Redesigning a minibinder against ribosomal protein bS6

The target is bacterial bS6, a protein of the small ribosomal subunit: MPLYETMLIARQDLSPAQVDELAAGYAKIITDGDGTVLKTDNWGLKTLGYRIQKNKKGHYVLFNFDTQSPALLEMERLMRLSEDVLRYISVKVDAFAVEEEEPETTDEKKEAA

The starting design is an 87-residue helical minibinder: GIKKKLKRIKKIWKEYAKINGISPSGVEKFLKMSEEELDKLSVRVDFEKVRAEKKGYSKRRRRSYKLAVELVGLALEVIKEKKKEAQ

The two are predicted to dock like this:
């Protein structure tokens, strides 16, 4: 089954318990769709790299899922509708996500292409 | 203003493209990205910047993500300013 990294930024005024509840709810959508939640990693309240509306901070949550795309897409649909989720994205992760690819460390090679 | 931000984007893109081994002309494709695409990209590059710092990625990779965050932020500001001027 495909592996996904899902990155979620929740609004800053949520309590830690509310963030945990939010994350658990999304994980349940994955398990209800016969997926597996490999990791839920709450990075905590962090300053946004780009301000989202008036928010200067947000709760950064990282998920690792082993799931088929229908369950992932349903989870993302609900994230889009949520007032508590500022932003989200899921990225399919394969061998390239395990370790940095050579291209970033050998930028002169691109000139040959 | 929009012109100043576009000039800034093109300047940052030169370093970004060099670090990532891509063509400097790719900035034209970047500037055509929609707001929705940029909003999603902003999340990814923000997380990658934080992760690169947490996991001790190389200076080059950390710099690349810092530039990416700045590029996306400026591009979003340009789009928002264009929408205001169109009203």
């Amino acid at each position: 089954m495909p592996l996904y990294e899902t990155m979620l930024i929740a609004r800053q005024d949520l309590s830690p318990a509310q963030v945990d509840e939010l994350a658990a709810g999304y994980a349940k959508i994955i398990t209800d769709g016969d997926g597996t939640v490999l990791k839920t990693d709450n990075w905590g309240l962090k300053t946004l790299g780009y301000r989202i509306q008036k928010n200067k901070k947000g709760h950064y949550v990282l998920f690792n899922f082993d799931t088929q795309s229908p369950a992932l897409l349903e989870m993302e649909r609900l994230m889009r509708l949520s007032e508590d989720v500022l932003r989200y994205i899921s990225v399919k992760v394969d061998a390239f996500a395990v370790e940095e690819e050579e291209p970033e460390t050998t930028d002169e090679k691109k000139e040959a292409a | 203003g929009i012109k100043k931000k576009l000039k800034r984007i093109k300047k940052i893109w030169k370093e970004y493209a060099k670090i990532n081994g891509i063509s400097p002309s790719g900035v034209e494709k970047f500037l055509k990205m929609s707001e929705e695409e940029l909003d999603k990209l902003s999340v990814r590059v923000d997380f990658e910047k934080v992760r690169a710092e947490k996991k001790g990625y190389s200076k080059r990779r950390r710099r690349s993500y810092k530039l990416a965050v700045e590029l996306v932020g400026l591009a979003l500001e340009v789009i928002k300013e264009k929408k205001k001027e169109a009203q």

The site spans several target strands and a loop running from L48 to I52. The binder's third helix lies along the strands, with its F47 among the target's M7, L8, I9, W43, Y60, V61 and L62. Its fourth helix meets the loop at the target's G49 and Y50.

All structures and binding changes here are computed, and none has been measured. Each round mutates the incumbent, meaning the best design so far, and is judged against it.

Round 1. After V50S/E77Q, the binder is predicted to match the starting design in affinity. Its V50, on helix 3, rests against the target's W43, K46 and Y60, while the smaller, polar serine reaches only W43. On helix 4, E77 grazes the target's Y50 and glutamine makes no lasting contact. These lost contacts seem to cost little, and the starting design stays.

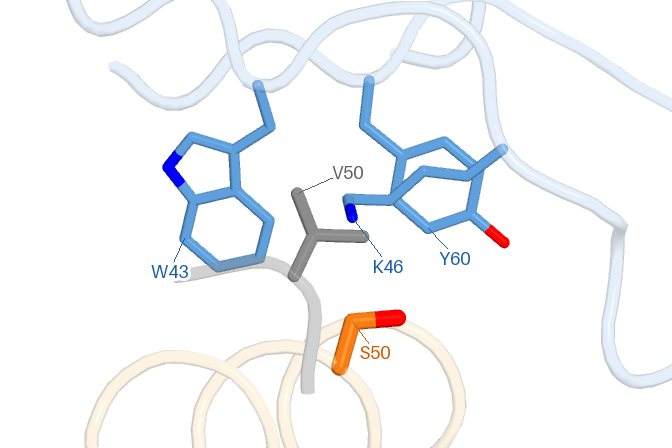
V50S beside the target's W43, K46 and Y60, with the old side chain in gray, the new one in orange and target residues in blue. Each close-up shows one of several predicted models, with close polar atoms joined by dashes; the description keeps to bonds found in a majority of the models.

Round 2. Computationally, S42F/V50I binds better than the incumbent and replaces it. The binder's S42, on helix 3, has no stable partner, whereas phenylalanine reaches G49, Y50 and I52 in the target loop. I50 keeps the same neighbors as valine. The new nonpolar contact with the loop is the likelier source of the gain, though the two mutations are not separated.

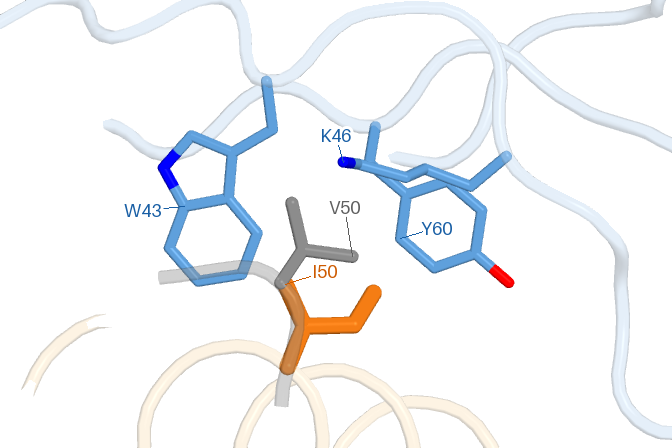
V50I with the target's W43, K46 and Y60.

Round 3. D46A/K66D is predicted to leave binding about unchanged, and is not kept. Alanine gives up the hydrogen bond from the binder's D46 to the target's Y60 but still touches that residue. Position 66, on helix 4, makes no lasting contact with either charge. The hydrogen bond looks dispensable here.

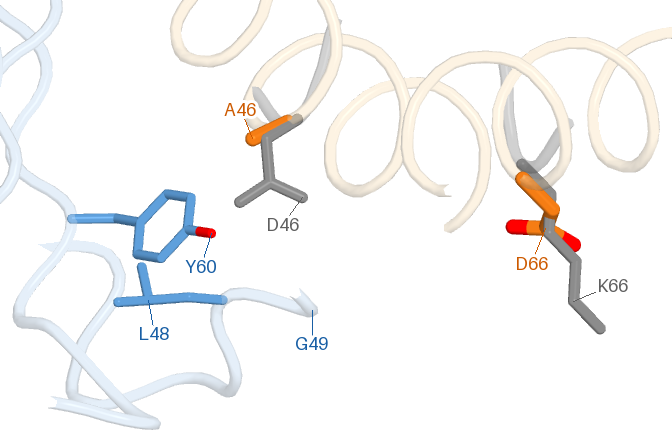
D46A/K66D, shown with the target's L48, G49 and Y60.

Round 4. S58Y weakens predicted binding and is dropped. The serine sits in a binder loop, free of the target, and tyrosine reaches E104 in the target's acidic tail. The contacts do not explain the loss, but an added contact is evidently not always a gain.

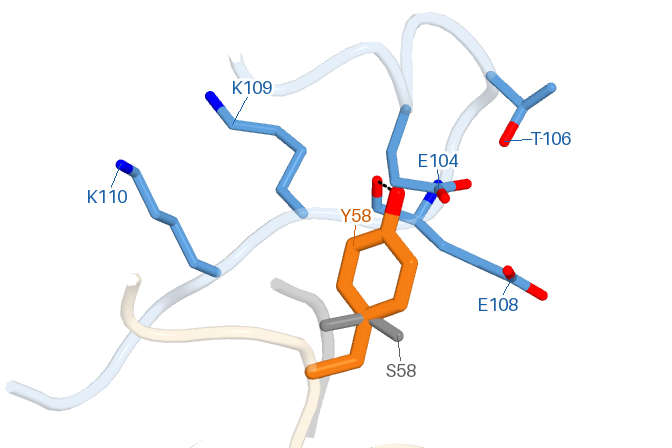
S58Y near the target's E104, T106, E108, K109 and K110.

Round 5. If D39R/I50L/K55G is introduced, binding is expected to weaken, so the incumbent stands. On helix 3, the binder's D39 forms a salt bridge with the target's R87, and arginine puts two positive charges together instead. L50 keeps isoleucine's partners, and position 55 stays out of contact. Repulsion is a plausible cause, although glycine may also loosen the helix.

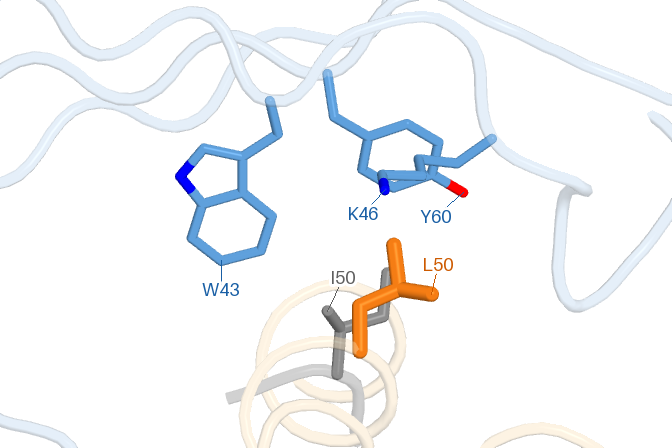
I50L with the target's W43, K46 and Y60.

Round 6. Following G73V, the modelled complex is more stable, and the mutation is carried forward. The binder's G73, on helix 4, only brushes the target's Y50, while valine settles against both G49 and Y50. This lone mutation suggests that a small nonpolar side chain fills a gap beside the loop.

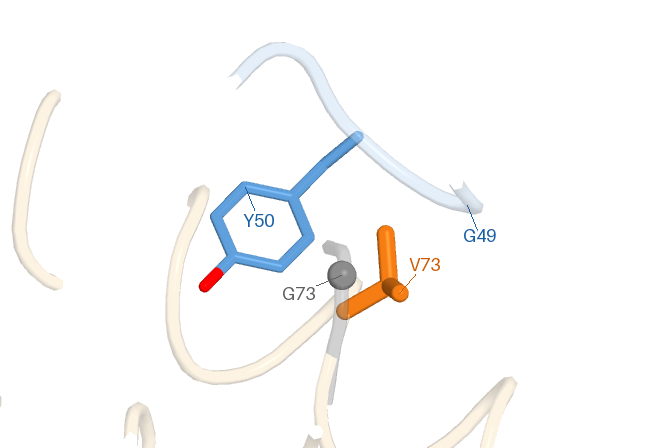
G73V with the target's G49 and Y50.

Round 7. After D39Y/D46N/V69K, the binder shows a predicted gain in affinity and becomes the incumbent. Its Y39 trades a salt bridge to the target's R87 and a hydrogen bond to Y50 for close contact with Y50, I52 and R87. N46 keeps the hydrogen bond to the target's Y60 and adds one to the L48 backbone. K69, on helix 4, bonds to that backbone too, where valine has no steady partner.

As the binder resettles, its F42 lies against L48 and I52, and its V73 leaves G49. A closer grip on the loop probably explains the gain, but no single mutation can claim it.

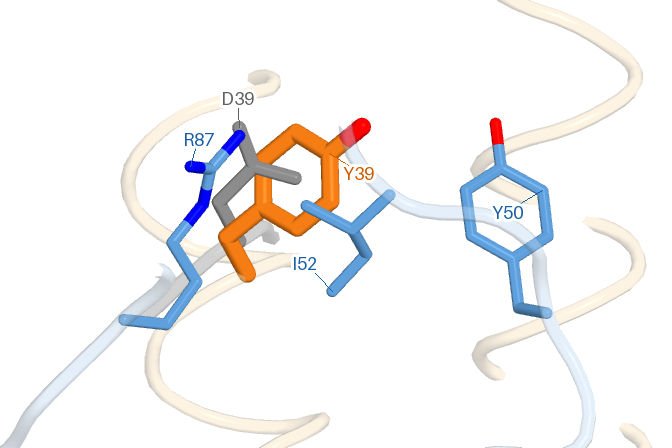
D39Y with the target's Y50, I52 and R87.

Round 8. Computationally, L76Q binds far less well than the incumbent and is discarded. The binder's L76, on helix 4, leans on the target's Y50. Glutamine keeps that contact and adds a hydrogen bond, but the binder's Y39 slides from Y50 and I52 toward Y88 and I89. Leucine's nonpolar surface appears to help seat the loop in a way the hydrogen bond cannot.

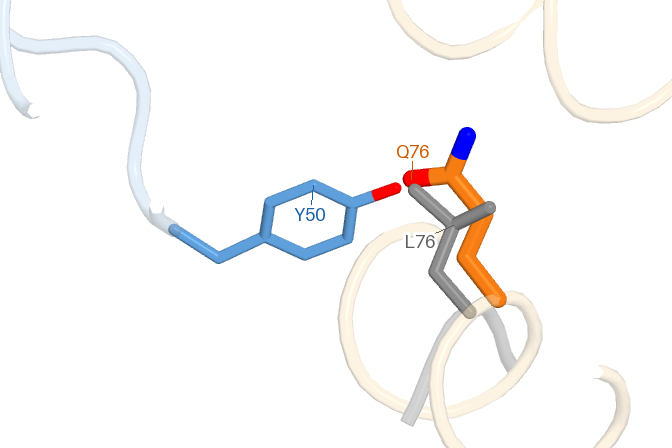
L76Q with the target's Y50.

Round 9. F42D is predicted to make a much poorer binder and is rejected. Phenylalanine covers the target's L48, Y50 and I52, while aspartate touches only Y50, with a hydrogen bond. The binder's Y39 also loses I52. A short, charged side chain seems ill suited to this greasy patch.

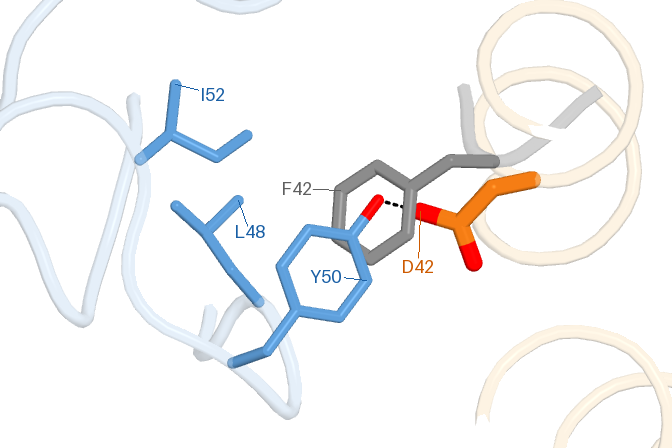
F42D with the target's L48, Y50 and I52.

Round 10. Y16R/F30Y has essentially no effect on predicted binding, and the incumbent stays. The binder's Y16, on helix 1, skims the target's K109 and K110, and arginine holds no contact. Position 30, on helix 2, is off the interface before and after, which fits the neutral result.

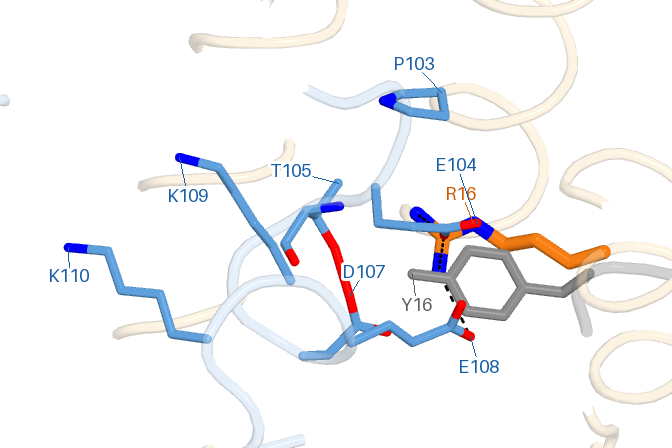
Y16R near the target's tail, including E104, D107, K109 and K110.

Round 11. If E36D/F42Y/K80T is introduced, binding is expected to weaken sharply, so none is kept. The binder's Y42 retains phenylalanine's partners and adds hydrogen bonds to the backbone of the target's L48 and Y50, but the binder's N46 loses its own bond to L48. On helix 4, T80 hydrogen-bonds to Y50, which lysine only grazes. Position 36 stays out of contact. The new hydroxyls may disturb the fit around the loop, though the cause is not isolated.

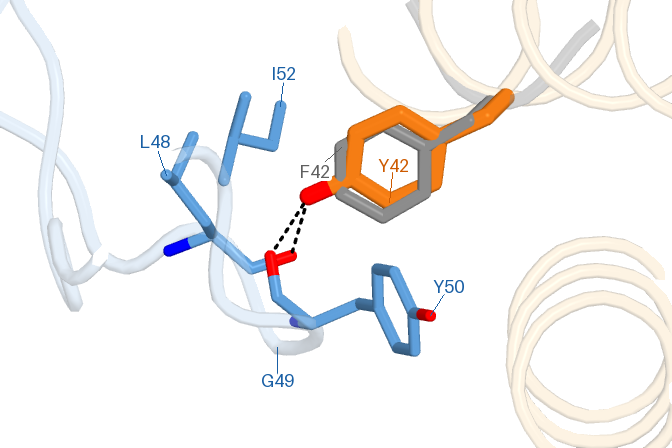
F42Y with the target's L48, G49, Y50 and I52.

Round 12. Following Y39D/K69R, the modelled complex is less stable, and the pair is dropped. The binder's D39 regains the salt bridge to the target's R87 but gives up tyrosine's contacts with Y50 and I52. R69 preserves the bond to the L48 backbone. This suggests that covering the loop is worth more than the charge pair.

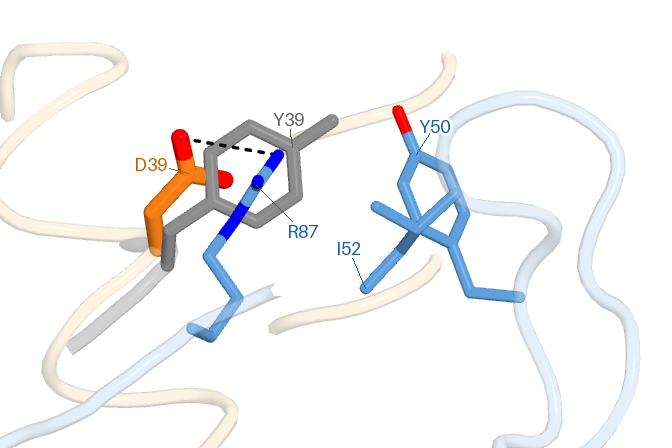
Y39D with the target's Y50, I52 and R87.

Round 13. After Y39W/F42L, predicted affinity falls steeply, and the incumbent holds. Tryptophan keeps tyrosine's partners, but leucine reaches only the target's Y50, losing L48 and I52. The binder's K69 also lets go of L48, and its V43 of M7. Being nonpolar may not be enough at position 42, although the bulkier tryptophan could share the blame.

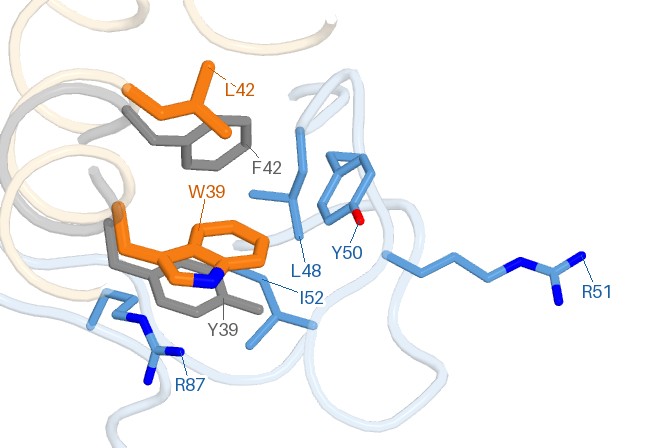
Y39W/F42L with the target's L48, Y50, R51, I52 and R87.

Round 14. Computationally, I22L/V43E/L76F binds far worse and is set aside. In the incumbent, the loop residue I22 touches the target's E111, V43 on helix 3 nestles among M7, I9, R87 and I89, and L76 meets Y50. The variant cannot be placed reliably, so its contacts are unknown. A charge in valine's largely nonpolar niche is one suspect, and crowding at position 76 is another.

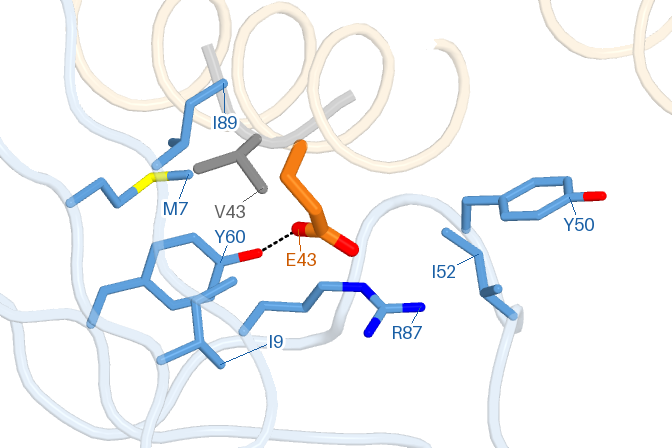
V43E with target residues including M7, I9, R87 and I89.

Round 15. F47L/E77D/K80N is predicted to leave a far poorer binder and is not adopted. The incumbent's F47 fills the hollow around the target's M7, W43, Y60 and L62, while its E77 touches Y50 and its K80 just grazes it. No dependable binding position emerges for the variant. Leucine may underfill the hollow, but the helix 4 mutations could contribute.

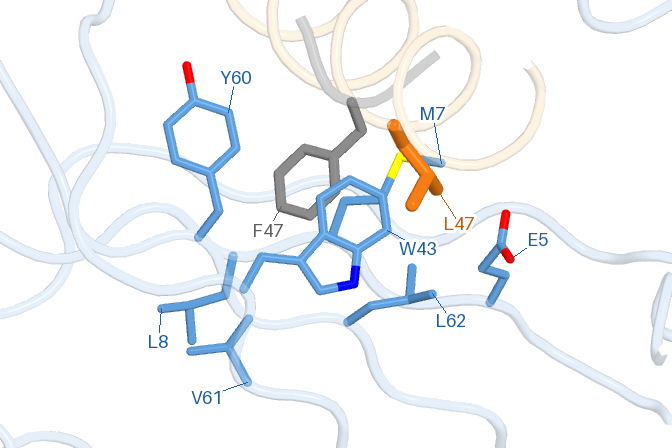
F47L laid onto the earlier design's pose, with target residues including M7, W43, Y60 and L62.

Round 16. N20Q/R44N/F47Y greatly weakens predicted binding, and the incumbent remains. Its N20, on helix 1, brushes the target's K109, and its R44, on helix 3, lies across M7 and V91. The variant's placement is again too uncertain to read. Tyrosine might push a hydroxyl into F47's nonpolar hollow, and asparagine might fall short of R44's partners.

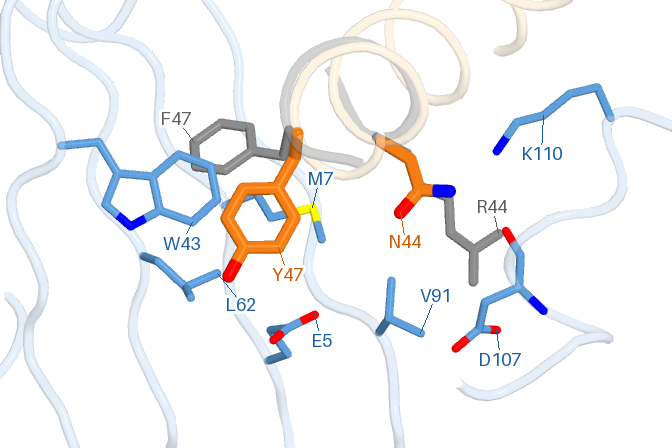
F47Y and R44N laid onto the earlier design's pose, with target residues including M7, W43, L62 and V91.

Round 17. If R44N is introduced alone, binding is expected to weaken drastically, and it is rejected. The complex has no trustworthy arrangement from which to read new contacts. Arginine's long aliphatic stem probably covers the target's M7 and V91 as short, polar asparagine cannot. This mutation could account for round 16 by itself, so that round says little about F47Y.

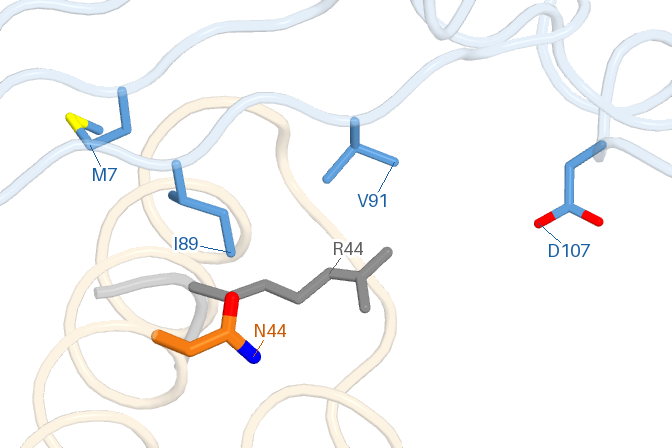
R44N with the target's M7, I89, V91 and D107.

The best design is the one from round 7, carrying D39Y/S42F/D46N/V50I/V69K/G73V. It is predicted to bind far better than the start, with a confidently modelled interface.

Its sequence is: GIKKKLKRIKKIWKEYAKINGISPSGVEKFLKMSEEELYKLFVRVNFEKIRAEKKGYSKRRRRSYKLAKELVVLALEVIKEKKKEAQ

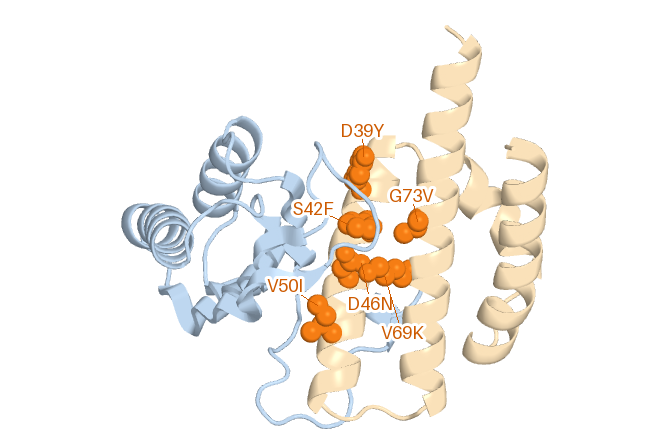
The final complex, with the target in pale blue, the binder in pale orange and side chains that differ from the start as orange spheres.

For this target, the predictions favor a binder that covers the L48 to I52 loop with mostly nonpolar side chains: phenylalanine at binder position 42, tyrosine at 39, valine at 73 and leucine at 76. The binder's N46 and K69 add hydrogen bonds to the loop's backbone, though neither is tested alone. On the strands, the predictions favor keeping the binder's long R44 and, on less direct evidence, its nonpolar V43 and F47. Binder position 50 appears more tolerant.

They argue against trading nonpolar contact around the target's Y50 for hydrogen bonds, shortening R44 to asparagine, or putting a charge in place of Y39. Reaching for the target's tail brings no predicted benefit in the one mutation that adds a contact there.